User: The target is a polyketide cyclase/dehydrase from Actinomycetes.

Target sequence: MHIPRFPEPAATGTVAIRATPAQAYAVISDPTAMVRFAEEAYRARWLDGATRAAVGARFQGWNRNGRRRWATRCRITDADPARRFAYEVTATPLAVPISRWQYDITPTEEGCTVTETNWMRVPLWFIPVAVLITGVRDRMGANGTYISTTLDRLKAHLEAAPASRP

Starting minibinder: SAYDEVVEELSPEAVELLEEFAEEYPGDEELIGKTAPALKIAVLIMAMPAQKAENGEFNEEDAPFAFVKD

Predicted structure:
Amino acid sequence: MHIPRFPEPAATGTVAIRATPAQAYAVISDPTAMVRFAEEAYRARWLDGATRAAVGARFQGWNRNGRRRWATRCRITDADPARRFAYEVTATPLAVPISRWQYDITPTEEGCTVTETNWMRVPLWFIPVAVLITGVRDRMGANGTYISTTLDRLKAHLEAAPASRP
Amino acid sequence: SAYDEVVEELSPEAVELLEEFAEEYPGDEELIGKTAPALKIAVLIMAMPAQKAENGEFNEEDAPFAFVKD
């Protein structure tokens, strides 16, 4: 019945990572890399000629749940190196607001902490449509689980892989 | 009625979702009036057949914005 709205998060999670804030940001701010850690999103593509994170840059995500597939479009609102990456999600093609996602990165003595936060922006009338499209009836519960999984996979990646550059 | 006509064009899953929603917000005709047509559009989009290349590979860029994979 109650749907939390900004500034009250719908879901959030935090992980400590033995990597620098800059190393975490480089991965987090690249949606095409981040999909490998996601449960629902499995592909992303920059839009409108964008090639990297910048405020106002857009990307499209492709998402799955079982056999269900749907596309979303995302507009970056924050691209603060080593500190914050955030974007707002709309449903295609009508640009119905869906959510906001935000990553906050905080330095620690051993690396950083990363907090991922989700807010619901979906209007009440669209909720049954979102359930039909996605098959997810408990969006807040699902997103809480997805945050935990994504952050654990991101941690494992960052802690196992040294940067390789030509 | 207009409501009854929209319900007859919905899938069983969409009907269940609309009925549950209407029970949760009884008497809110404006809310249901937005939701029901949006569900119809979603049902129609999701019913569109997915296109496959002759080699069986699915091209998701050409797919509807929402669909069910075979």

All structures and binding effects here are computed predictions, not measurements.

What does the binder substitution D70Q do in the first trial?

Expert: Asp70, at the binder's tail, only grazes target Arg67. Predicted affinity is about the same with glutamine, so the starting design remains the parent sequence, on which the next substitution is made. Gln70 is just as peripheral, which may explain the indifference, although some contacts shift elsewhere.

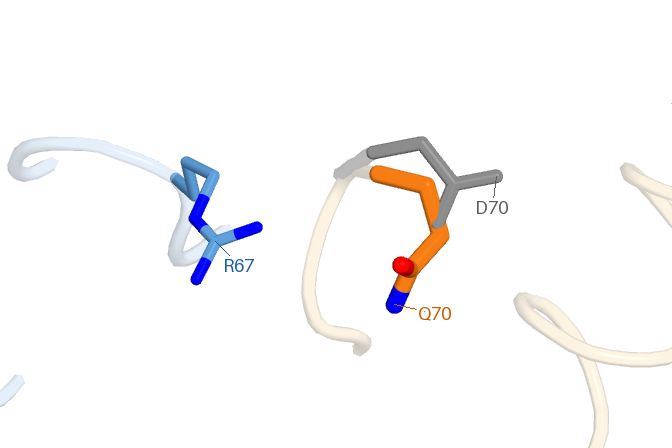
D70Q beside target Arg67, with the old side chain gray, the new one orange and target residues blue. In every panel, a dashed line is a polar contact in that particular model; only those that persist from model to model count as bonds in the text.

User: What about L10M?

Expert: Leu10, in the binder's first helix, has no lasting contact with the target. Predicted affinity increases, and L10M joins the parent sequence. Met10 rests against target Leu132, so its longer, flexible side chain may reach a nonpolar surface that leucine misses.

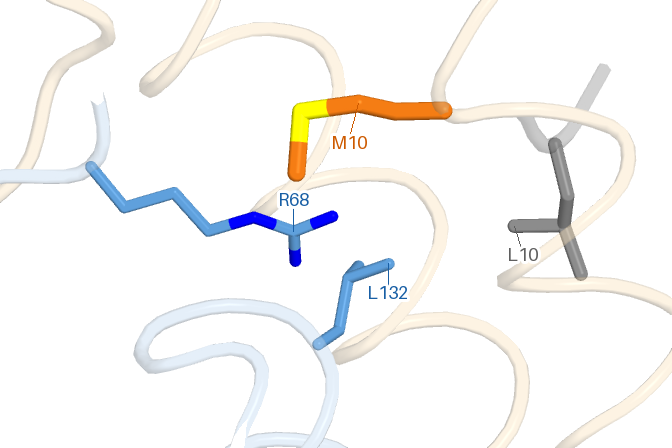
L10M near target Arg68 and Leu132, with the old binder superimposed on the new pose.

User: How does K34L fare?

Expert: Lys34, in the binder's second helix, lies against target Trp125. The variant ranks lower and is set aside. Leu34 still meets that ring, and the binder's loop at positions 62 to 64 even gains polar interactions, so the contacts do not explain the decline.

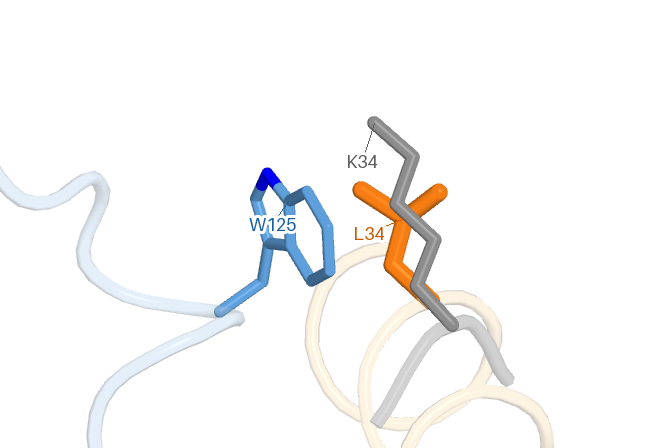
K34L beside target Trp125.

User: And T35V, next door?

Expert: Binder Thr35 hydrogen-bonds to the backbone of target Trp125 and touches target Pro128. Valine is predicted to be tolerated, but brings no gain and is not kept. It packs against both residues, so nonpolar contact may make up for the lost hydrogen bond.

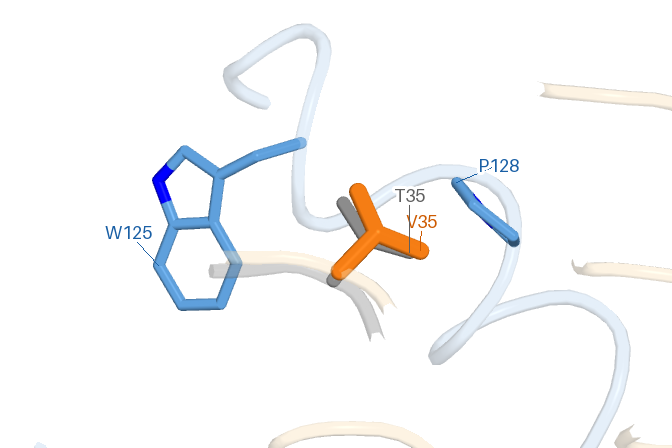
T35V with target Trp125 and Pro128.

User: What happens with A66Y?

Expert: Ala66, in the binder's strand, only brushes target Arg69, Trp70 and Ile133. Tyrosine is predicted to be advantageous, and the parent sequence now carries L10M and A66Y. Tyr66 lies against target Arg69, and their backbones share a hydrogen bond. An aromatic ring offers arginine a broad surface, which probably helps steady the pairing of the two strands.

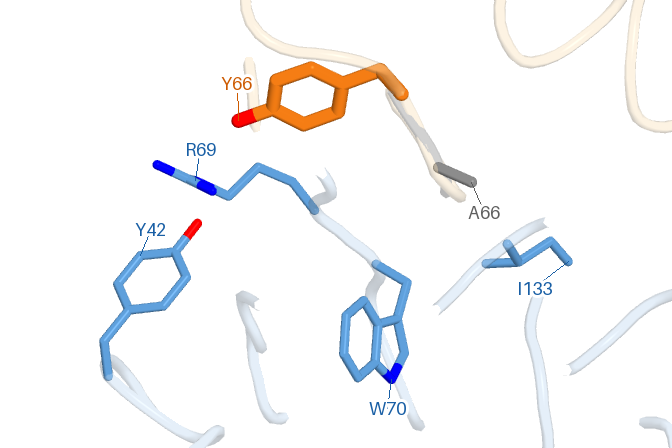
A66Y among target Tyr42, Arg69, Trp70 and Ile133.

User: What does F67A do?

Expert: Phe67, on the same binder strand, leans on target Arg67 and Arg68. Predicted affinity decreases, so phenylalanine stays. Alanine hardly reaches either arginine, and salt bridges from binder Glu9 to target Arg67 and binder Glu60 to target Arg43 disappear. The large ring likely helps position this region.

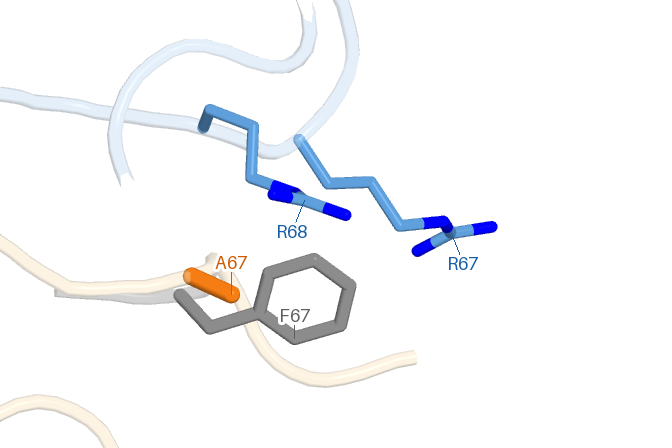
F67A with target Arg67 and Arg68.

User: How about Y66E?

Expert: Binder Tyr66 has both packing and a backbone hydrogen bond with target Arg69. Predicted affinity is far lower with glutamate, and tyrosine is retained. Glu66 holds no stable contact, while binder Glu9 loses its bridge to target Arg67 and binder Glu60 leaves target Tyr42. An opposite charge apparently cannot replace the ring's packing, even on an arginine-rich surface.

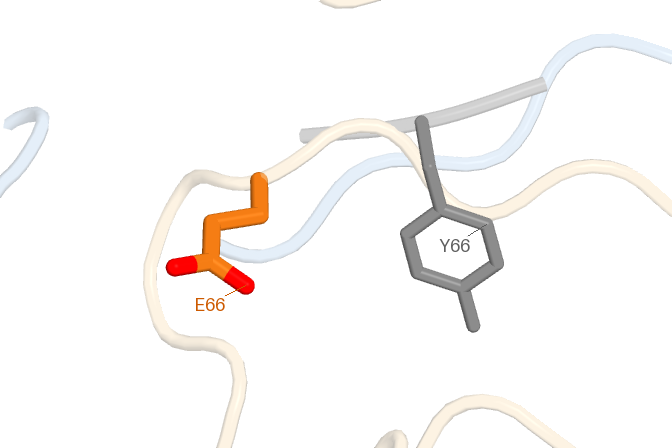
Y66E, with the old binder superimposed on the new pose.

User: What comes of L39I?

Expert: Leu39, in the binder's second helix, nestles against target Pro128, Val129 and Leu132. The variant ranks about level with the parent sequence, which is unchanged. Ile39 meets the same residues, suggesting that this hydrophobic patch accepts different branching at equal size.

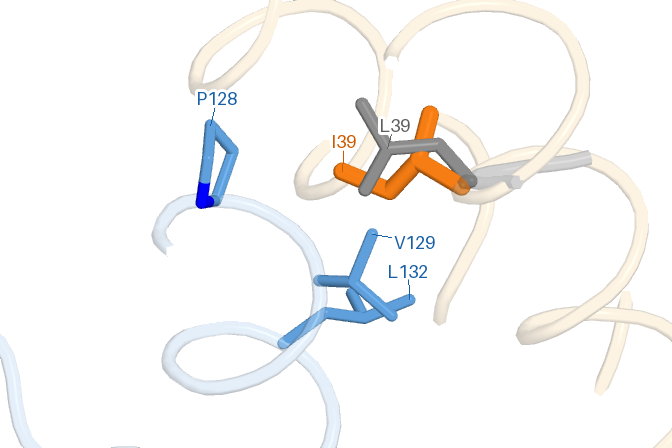
L39I against target Pro128, Val129 and Leu132.

User: And E20M?

Expert: Glu20, in the binder's first helix, forms a salt bridge with target Arg137. Predicted affinity hardly moves, and the substitution is not adopted. Met20 only skims the arginine, but binder Glu16 picks up the salt bridge and may compensate.

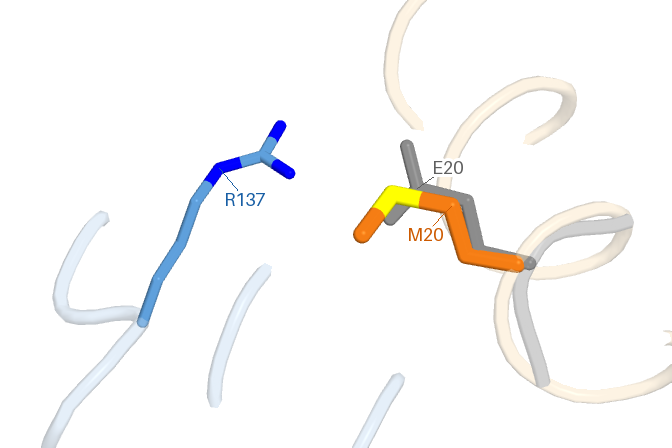
E20M near target Arg137.

User: What does the E60D trial show?

Expert: Glu60, in a binder loop, hydrogen-bonds to target Tyr42, packs against it and target Trp62, and forms a salt bridge with target Arg43. Aspartate is roughly equivalent by the score, so Glu60 stays. The shorter Asp60 makes only glancing contact with target Arg43 and Trp62, implying that the original interactions add little net benefit.

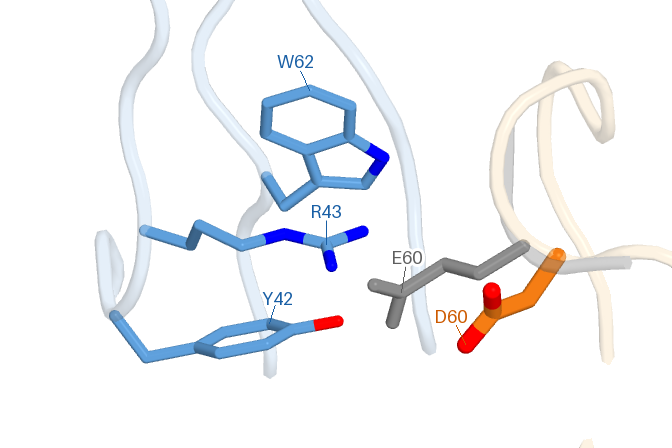
E60D with target Tyr42, Arg43 and Trp62.

User: Back at position 20, what about E20Y?

Expert: The parent sequence still pairs its Glu20 with target Arg137. Tyrosine leaves predicted affinity about where it is and is not carried forward. Tyr20 finds no steady partner, and no replacement bridge appears. The salt bridge therefore seems dispensable even without help from binder Glu16.

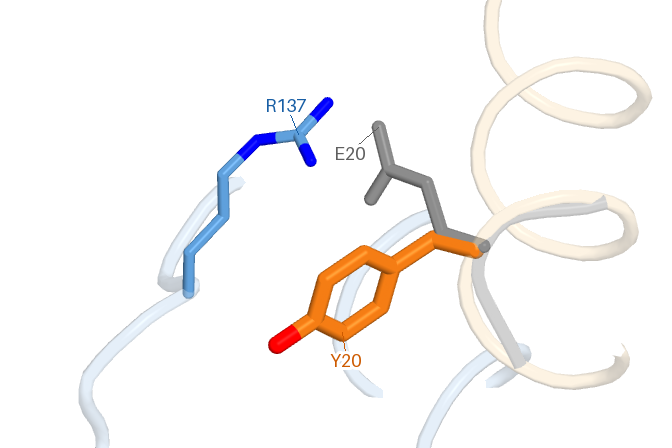
E20Y near target Arg137.

User: How does Y25R compare?

Expert: Tyr25, in the loop after the binder's first helix, touches target Leu124. The two versions rank about equally, and tyrosine stays. Arg25 keeps that contact, perhaps because the hydrocarbon part of its side chain can stand in for the ring.

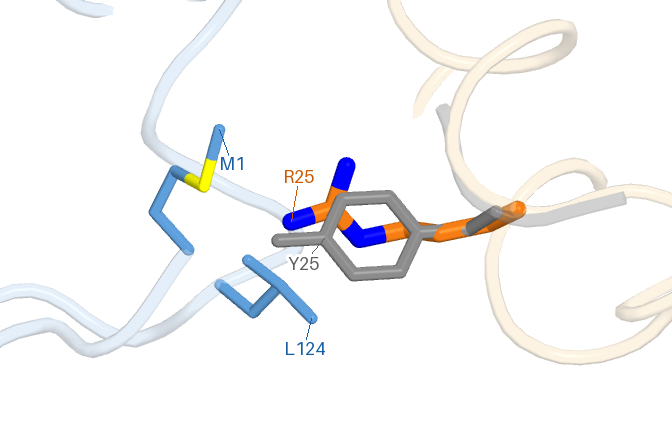
Y25R with target Met1 and Leu124.

User: What is the effect of M10K?

Expert: In the current parent sequence, Met10 only lightly touches target Arg68 and Leu132. Lysine is predicted to be neutral, so methionine remains. Lys10 brings its positive charge near target Arg68 without evident cost. This weakens the packing explanation for L10M: what suits the position may simply be a flexible, unbranched side chain.

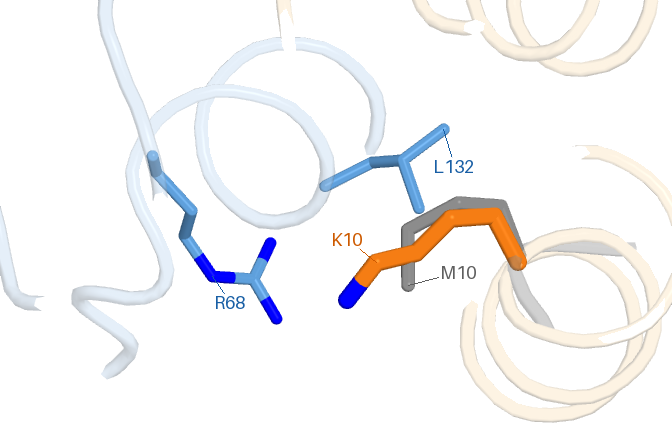
M10K near target Arg68 and Leu132.

User: What about A14Q?

Expert: Ala14, in the binder's first helix, sits against target Leu132. Glutamine is predicted to be severely damaging and is discarded. It still touches that leucine, but target Arg67 loses its salt bridge with binder Glu9 and a hydrogen bond with the backbone of binder Val68. A larger, polar side chain probably fits poorly in this close nonpolar contact and disturbs the surrounding interface.

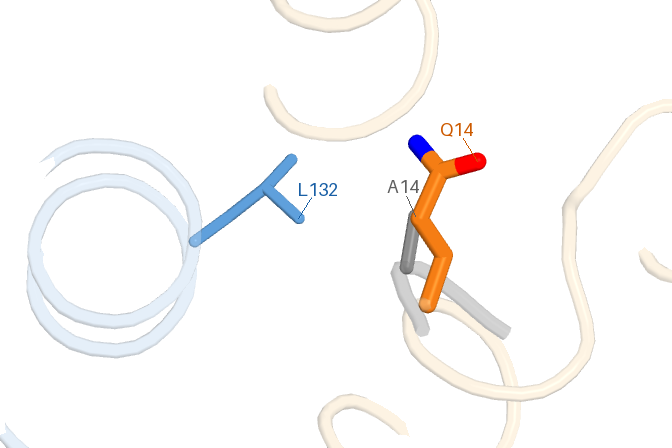
A14Q beside target Leu132.

User: And F65L?

Expert: Phe65, in the binder's strand, packs against target Trp70 and Ile133. The variant is far inferior by the score, so Phe65 is kept. Leu65 holds on to Trp70 alone, and binder Val68 loses a backbone hydrogen bond to target Arg67. Binder Met46 now touches target Ile133, but that apparently cannot replace a ring broad enough to span the target's strand and helix.

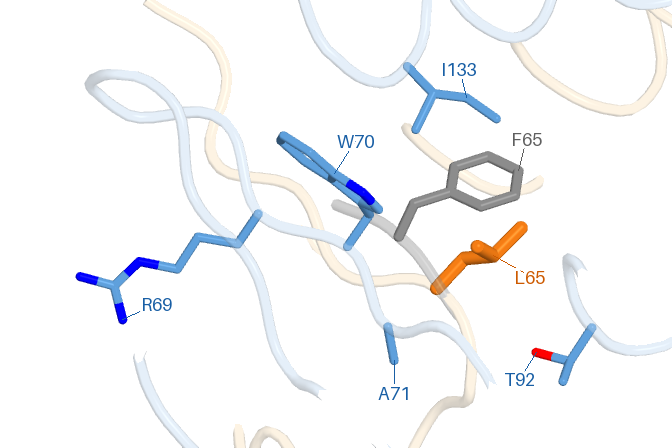
F65L among target Arg69, Trp70, Ala71, Thr92 and Ile133.

User: How does A38Y turn out?

Expert: Ala38, in the binder's second helix, contacts target Trp125. Predicted affinity is essentially unchanged, and the parent sequence keeps alanine. Tyr38 preserves the contact and also reaches target Leu94. There seems to be room for bulk here, though the added contact brings no clear reward.

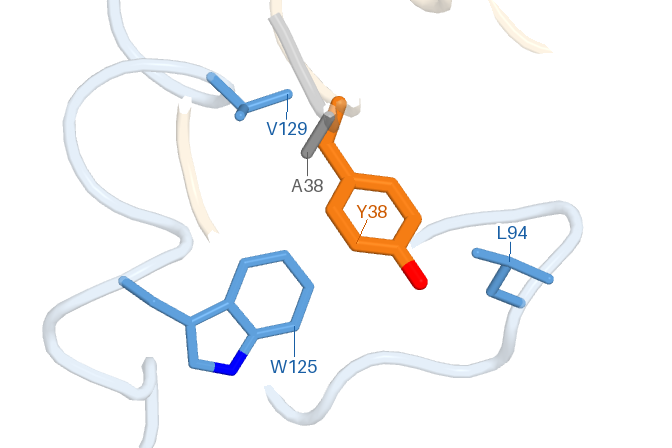
A38Y with target Leu94, Trp125 and Val129.

User: What happens with L39F?

Expert: Binder Leu39 occupies the patch formed by target Pro128, Val129 and Leu132. Predicted affinity decreases sharply, and leucine stays. Phe39 touches the same residues, so the contacts alone do not account for the drop. Since isoleucine is tolerated, the ring is probably too large or too rigid for the space.

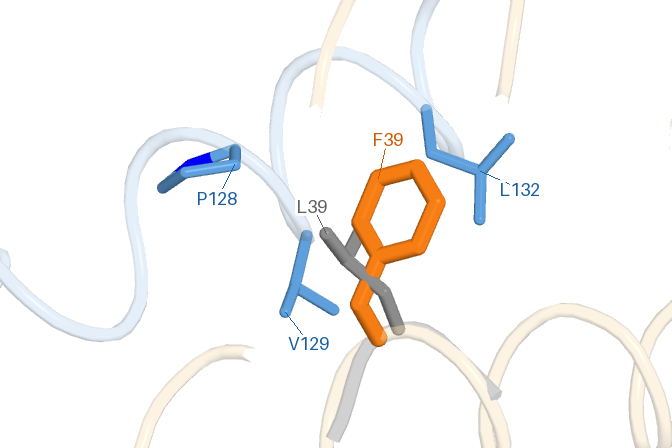
L39F against target Pro128, Val129 and Leu132.

User: Which design is best overall, and what does this target want from a binder?

Expert: The best design carries L10M and A66Y. It ranks higher than the starting design, and its interface is predicted with confidence.

Final sequence: SAYDEVVEEMSPEAVELLEEFAEEYPGDEELIGKTAPALKIAVLIMAMPAQKAENGEFNEEDAPFYFVKD

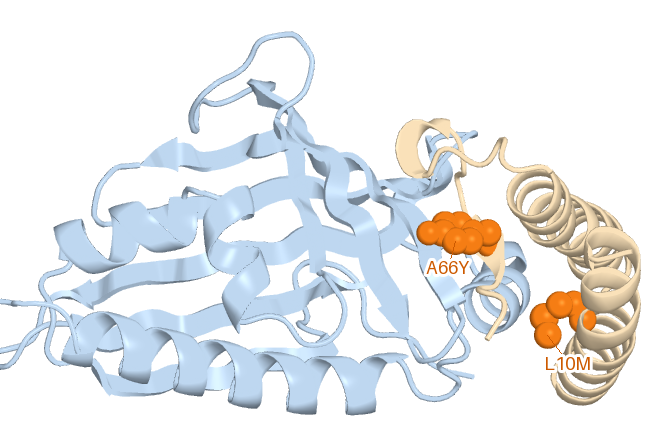
The whole final complex, with the target pale blue, the binder pale orange and the side chains that differ from the start as orange spheres.

The predictions favor a binder that engages two neighboring surfaces. One is the target's hydrophobic helix from Leu124 to Ile133, covered by the binder's helices. Fit around target Leu132 appears especially strict, favoring a small residue such as alanine at binder position 14 and a medium aliphatic one, leucine or isoleucine, at 39. Lysine is preferred to leucine at binder position 34, for unclear reasons, and methionine to leucine at 10, where lysine does about as well.

The other surface runs from target Arg67 to Ala71, where the binder's strand pairs backbone to backbone. Here the predictions favor aromatic side chains: binder Phe65 against target Trp70 and Ile133, binder Tyr66 against target Arg69, and binder Phe67 against target Arg67 and Arg68.

Binder positions 20, 25, 35, 38, 60 and 70 accept the substitutions tried with little predicted effect, even when a salt bridge or hydrogen bond is lost. What the predictions disfavor most is extra bulk at 14 or 39, as with glutamine and phenylalanine respectively, and the removal of aromatic rings from the binder's strand.